# Side-chain substitutions in a nanobody against a DUF2188 protein

The target was a DUF2188 domain-containing protein from the Azotobacter group.

Target sequence: MAKTEEYDMAIWSITFNKDGNTVKMVTESAAKPSVEEASRKVLELARREGFERRDNGGGNGAKEPALQLFERYGITLSGILKTG

Starting nanobody, numbered sequentially along the chain: EVQLLESGGGLVQPGGSLRLSCAASGFKLSKSYMSWVRQAPGKGPEWVSGISRRPLVEYYARSVKGRFTISRDNSKNTLYLQMNSLRAEDTAVYYCARLSSNSGNPFTLSGLAYRGQGTLVTVSS

Co-folded model of the target and the binder:
Amino acid sequence: MAKTEEYDMAIWSITFNKDGNTVKMVTESAAKPSVEEASRKVLELARREGFERRDNGGGNGAKEPALQLFERYGITLSGILKTG
Amino acid sequence: EVQLLESGGGLVQPGGSLRLSCAASGFKLSKSYMSWVRQAPGKGPEWVSGISRRPLVEYYARSVKGRFTISRDNSKNTLYLQMNSLRAEDTAVYYCARLSSNSGNPFTLSGLAYRGQGTLVTVSS
Repeated sequence: MAKTEEYDMAIWSITFNKDGNTVKMVTESAAKPSVEEASRKVLELARREGFERRDNGGGNGAKEPALQLFERYGITLSGILKTG
Repeated sequence: EVQLLESGGGLVQPGGSLRLSCAASGFKLSKSYMSWVRQAPGKGPEWVSGISRRPLVEYYARSVKGRFTISRDNSKNTLYLQMNSLRAEDTAVYYCARLSSNSGNPFTLSGLAYRGQGTLVTVSS
């Protein structure tokens, strides 16, 4: 049986925290974004929106997007949920 | 030519809900960073929530996390704030505002270009 949802785009909510504030961004994807994929989207958002960086060293060496988020921006993901 | 008109305020009991609306004219909401700001009597303005352009990003202050939801309807050029689980400390005049700059800090009051007249929310038993 073919899963039509694998080929249908869905709307996903990526939620994260920055300096006590909550940020919720939406993205379209056929499948639930992985933590890595979500982290890359949040990194691009942070760059585009000009989020304040935590320049405490070490961040440029990290390869994993979630670690880059934490080291560069102090951002932690808190959820990835299907919203439509 | 730019106008923002807030509505939907009123008197509610603690734990109640209200939905605020902000009708915009003279510009497209879909191309602007919009926010809700509130000012309690005798206090300075406080940023509450913001919503970005594309992609859609919603921002919430710690004080309203999990209780308020910002949204917009681009076809009606209208911004909304759904307020649930209201508390006495939410009592304030609520303004919608358009930020005039890409200041690089979406969590701030700086760069406000326009706001409406406000709508009063009173949370009292």

All structures and outcomes here come from computational predictions of the interface, and none was measured.

## 1. Y59→I

The substitution Y59→I, in the binder's CDR2 loop, made predicted affinity fall sharply. The tyrosine had rested against target V23, on a strand, and F51, in a loop, whereas the mutant could not be placed reliably on the target. Isoleucine is hydrophobic but shorter and branched, and probably could not span that patch as a flat ring did. The starting sequence remained the working design.

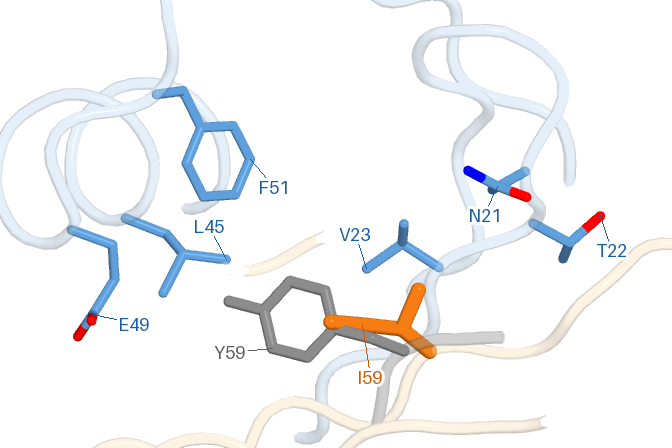
Y59→I, with the old side chain in gray, the new one in orange, and target N21, T22, V23, L45, E49 and F51 in blue. Here and below, any dashes link polar atoms that lie close in one sampled model; a bond that most other predictions lack is treated as absent in the text.

## 2. Y59→F

Y59→F had a negative predicted effect and was dropped. Phenylalanine retained the ring that had met target V23 and F51, yet no dependable binding arrangement emerged. The loss was milder than with isoleucine, suggesting that both the ring and its hydroxyl contributed.

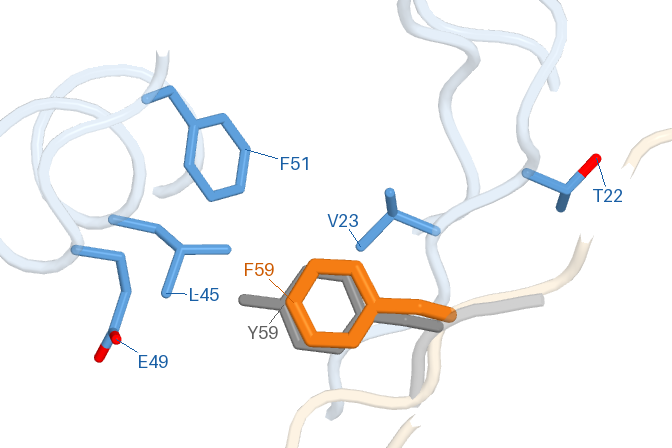
Y59→F beside target T22, V23, L45, E49 and F51.

## 3. V57→W

Predicted affinity fell steeply with V57→W in CDR2, so valine stayed. It had nestled against target M25, on a strand, and L45, on a helix. The mutant's position on the target was uncertain, but tryptophan's double ring was plausibly too bulky for this hydrophobic spot.

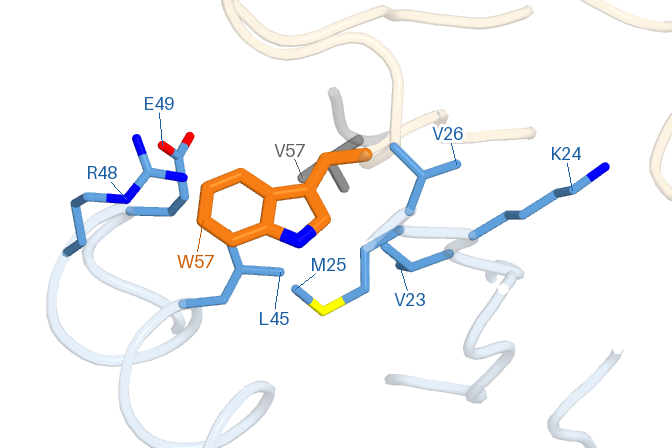
V57→W, laid onto the earlier design's pose, with target V23, K24, M25, V26, L45, R48 and E49.

## 4. V57→Y

The predicted effect of V57→Y was strongly negative, and the mutant was discarded. Valine's fit against target M25 and L45 gave way to an unreliable model of the complex. As with tryptophan, a large aromatic group may have crowded the site.

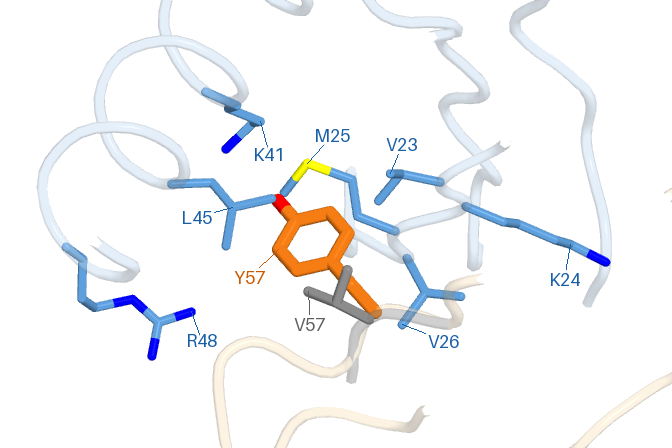
V57→Y, superimposed on the earlier design's pose, with target V23, K24, M25, V26, K41, L45 and R48.

## 5. V57→L

V57→L caused a large fall in predicted affinity and was not kept. Leucine should suit target M25 and L45 chemically, yet the mutant found no convincing placement. It is only one carbon larger than valine, but branches farther from the backbone. Together with the aromatic mutants, this suggested that the site required a compact shape as well as hydrophobicity.

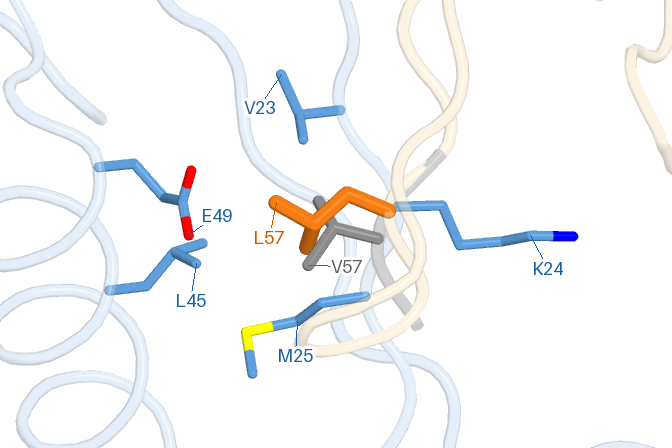
V57→L near target V23, K24, M25, L45 and E49.

## 6. R53→H

With R53→H in CDR2, predicted affinity fell, and arginine was retained. R53 had made no lasting contact with the target, and the mutant's binding mode was unclear, so contacts did not explain the loss. An indirect role in loop shape or charge was possible.

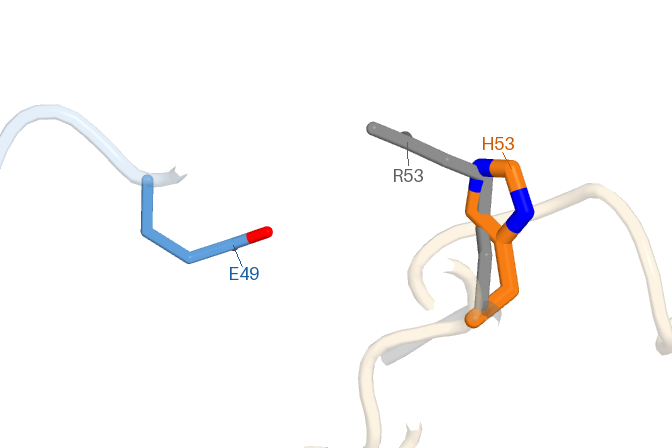
R53→H, laid onto the earlier design's pose, with target E49.

## 7. P106→V

In CDR3, P106→V had a strongly negative predicted effect and was set aside. The proline had lain against target F51, while the valine mutant could not be positioned with confidence. Proline both offers a nonpolar surface and restricts the backbone, so valine may have left the loop less well shaped for the target.

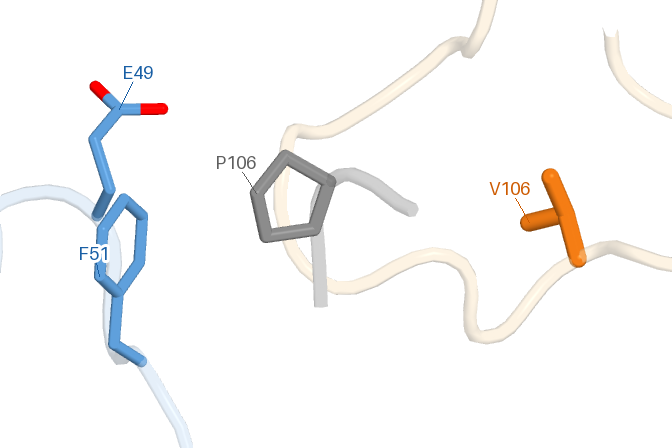
P106→V, overlaid on the earlier design's pose, with target E49 and F51.

## 8. Y59→N

Predicted affinity fell far below that of the working design with Y59→N, and tyrosine stayed. No trustworthy complex was obtained. Small, polar asparagine would be a poor cover for target V23 and F51, and its ability to form hydrogen bonds apparently could not make up for the missing ring.

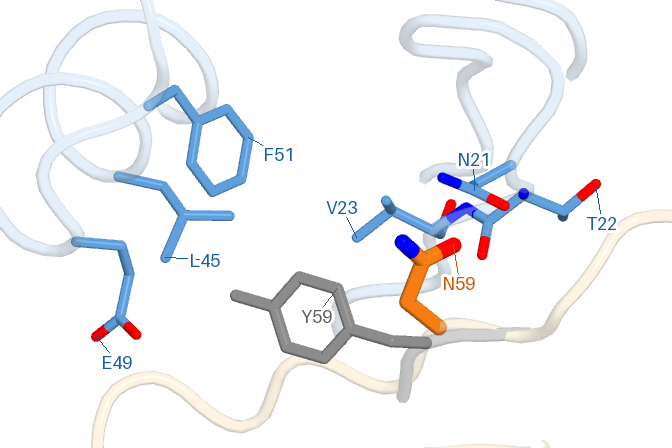
Y59→N, laid onto the earlier design's pose, with target N21, T22, V23, L45, E49 and F51.

## 9. E58→N

The CDR2 substitution E58→N had a large negative predicted effect and was rejected. E58 had hydrogen-bonded to target K24 backbone to backbone, as paired strands do, and had also lain against that residue. The mutant had no well-defined placement. Asparagine has the same backbone groups, so the likelier cause was the loss of glutamate's length or of its negative charge beside the lysine.

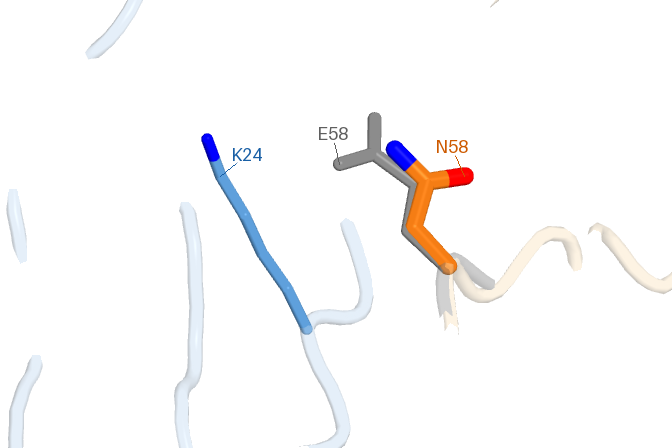
E58→N, superimposed on the earlier design's pose, with target K24.

## 10. L56→R

Predicted affinity rose with L56→R in CDR2, and this mutant became the working design. Like leucine, arginine touched target V26 and shared a backbone hydrogen bond with it, so the contacts did not reveal the source of the gain. Its long stem could supply nonpolar contact, while its positive tip may have been attracted to target E28 farther along the strand.

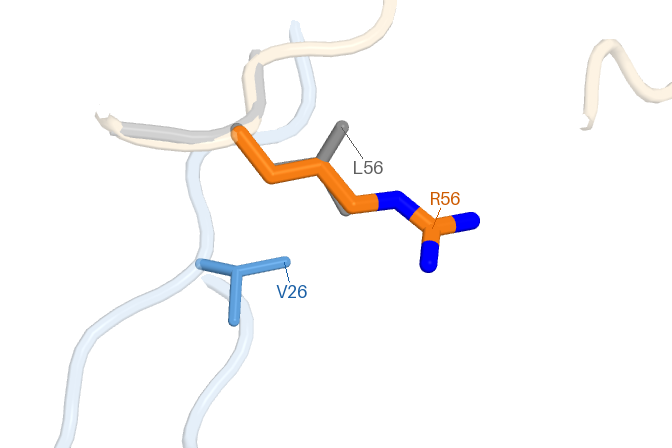
L56→R next to target V26.

## 11. F107→M

F107→M in CDR3 had a positive predicted effect and joined R56 in the working design. Phenylalanine had contacted target K18, N21, V23 and F51, and methionine kept all but V23. In the binder's framework, W47 now met target N21 and K65 met target T22, although binder R56 lost its hydrogen bond and packing with target V26. The flexible methionine may have let the nanobody settle differently, with its framework closer to the target.

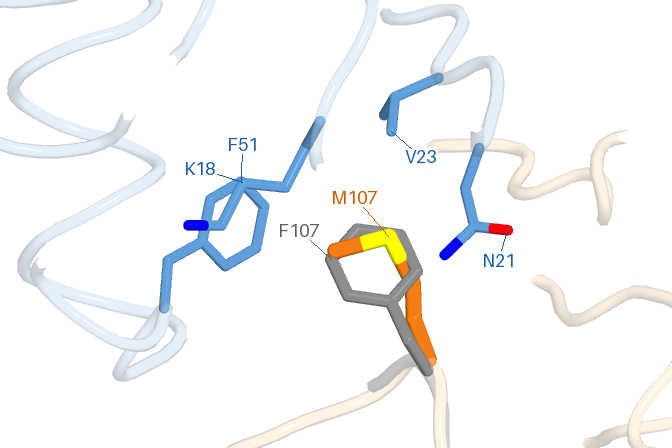
F107→M among target K18, N21, V23 and F51.

## 12. P55→G

P55→G in CDR2 raised predicted affinity and was carried forward with R56 and M107. In the preceding working design, proline had leaned on target R48, whereas glycine had no stable partner. Binder E58 also lost a salt bridge to target K24, but binder R56 recovered its backbone hydrogen bond and packing with target V26. Glycine's backbone freedom probably helped its neighbor align with the target strand, outweighing the lost contacts.

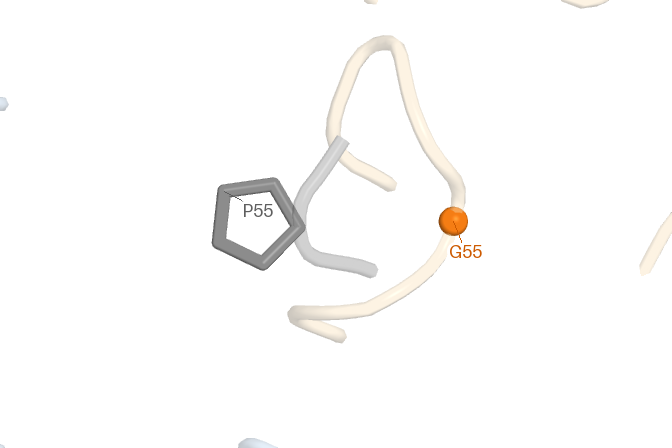
P55→G, with the old binder laid onto the new pose and no target residue close enough to draw.

## 13. G104→R

Predicted affinity was essentially unchanged by G104→R in CDR3, so glycine remained. Glycine had only grazed target E49, and arginine merely brushed target E49 and G50. Placing a positive side chain near a glutamate was not enough to produce a salt bridge.

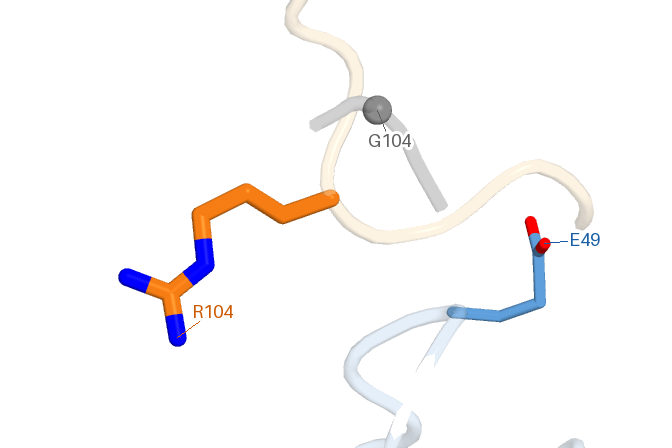
G104→R near target E49.

## 14. R56→S

The predicted effect of R56→S was negative, and the working design kept arginine. Serine preserved the backbone hydrogen bond with target V26 but no longer packed against it, and a new hydrogen bond from binder Y59 to target E49 did not compensate. Since both leucine and arginine had made that packing contact, serine was probably too short.

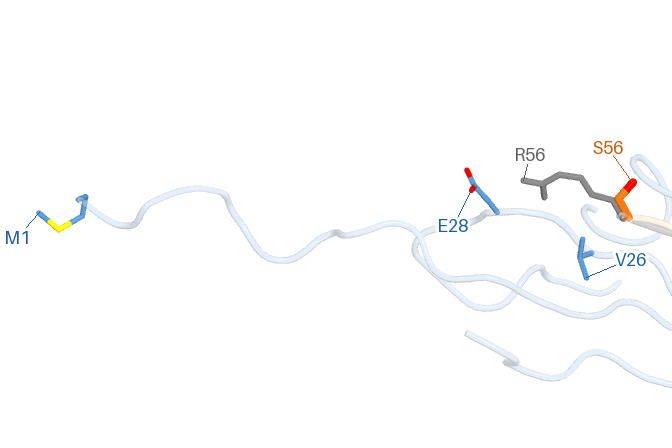
R56→S with target M1, V26 and E28.

## 15. Y59→F

Y59→F, this time in the design carrying G55, R56 and M107, lowered predicted affinity and was not adopted. The ring still sat against target V23 and F51, but binder V57 lost touch with target M25, and binder M107 with target F51. The hydroxyl may therefore have helped seat the surrounding interface. Its bond to target E49 in the R56→S mutant hinted at a polar role, although that bond was not a steady feature of the working design.

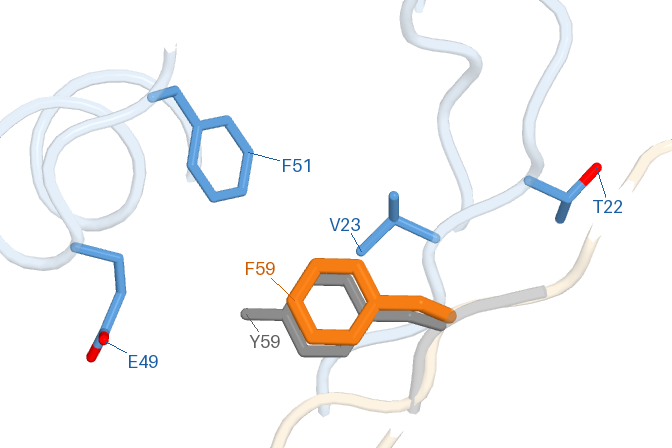
Y59→F beside target T22, V23, E49 and F51.

## 16. L29→I

With L29→I in CDR1, predicted affinity rose, and the substitution entered the working design. Neither residue made persistent contact with the target, so the interface offered no explanation. Isoleucine's different branching might have adjusted packing within the nanobody.

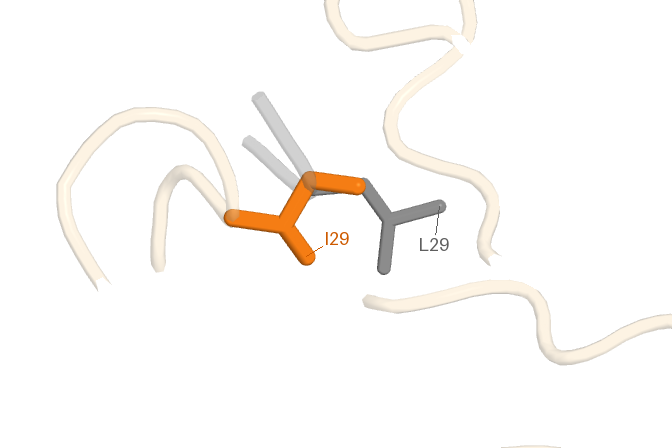
L29→I, with no target residue near enough to be drawn.

## 17. T108→S

T108→S in CDR3 had a roughly neutral predicted effect and was not carried forward. Neither threonine nor serine engaged the target consistently. The framework contacts of W47 with target N21 and K65 with target T22 disappeared, suggesting that they contributed little on their own.

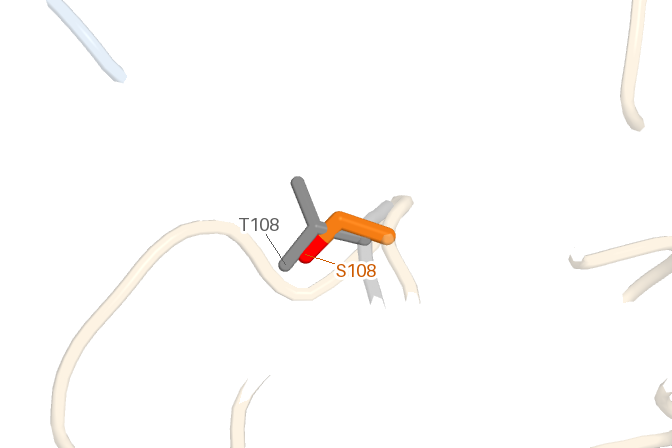
T108→S, with no target residue within drawing distance.

## 18. K28→S

Predicted affinity held about level with K28→S in the binder's CDR1, leaving the working design as it was. Neither side chain had a regular partner on the target, consistent with the lysine's length and charge mattering little here.

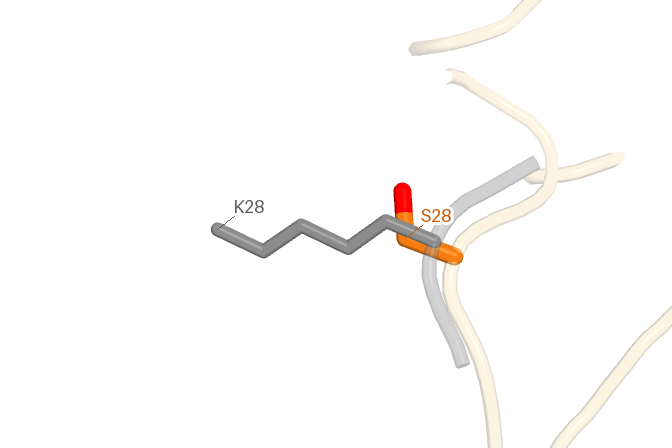
K28→S, with no target residue close enough to show.

## The final design and what the predictions favor

The best design combined L29→I, P55→G, L56→R and F107→M. Its predicted affinity was far above that of the start, and its interface was modelled with confidence.

Final sequence: EVQLLESGGGLVQPGGSLRLSCAASGFKISKSYMSWVRQAPGKGPEWVSGISRRGRVEYYARSVKGRFTISRDNSKNTLYLQMNSLRAEDTAVYYCARLSSNSGNPMTLSGLAYRGQGTLVTVSS

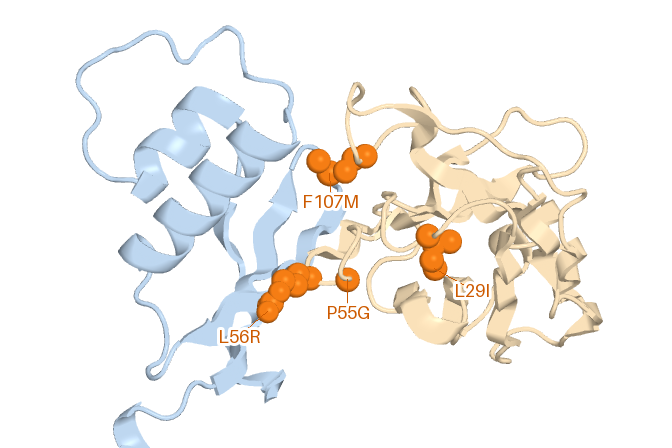
The whole final complex, with the target in pale blue, the binder in pale orange and side chains that differ from the start as orange spheres.

The predictions favored a binder that paired with a target strand, through backbone hydrogen bonds from binder R56, E58 and Y60 to target V26, K24 and T22, respectively. Along this stretch of the binder they preferred flexible glycine to proline at 55, and glutamate to asparagine at 58. At 56 they favored arginine, which lay against target V26 and, in the final model, formed a salt bridge with target E28.

Beside that pairing, the predictions called for closely fitted side chains: compact valine at binder position 57 against target M25 and L45, and tyrosine, hydroxyl included, at 59 against target V23 and F51. In CDR3 they favored proline at 106 against target F51, and methionine at 107 against target K18, N21 and F51. Framework residues W47, R62 and K65 added contacts with target N21, G20 and T22, respectively, and binder I29 was preferred without any steady contact.

The changes to avoid in the binder, according to these predictions, were a larger residue at 57, a short one at 56 or 58, replacement of Y59, valine at 106 and histidine at 53.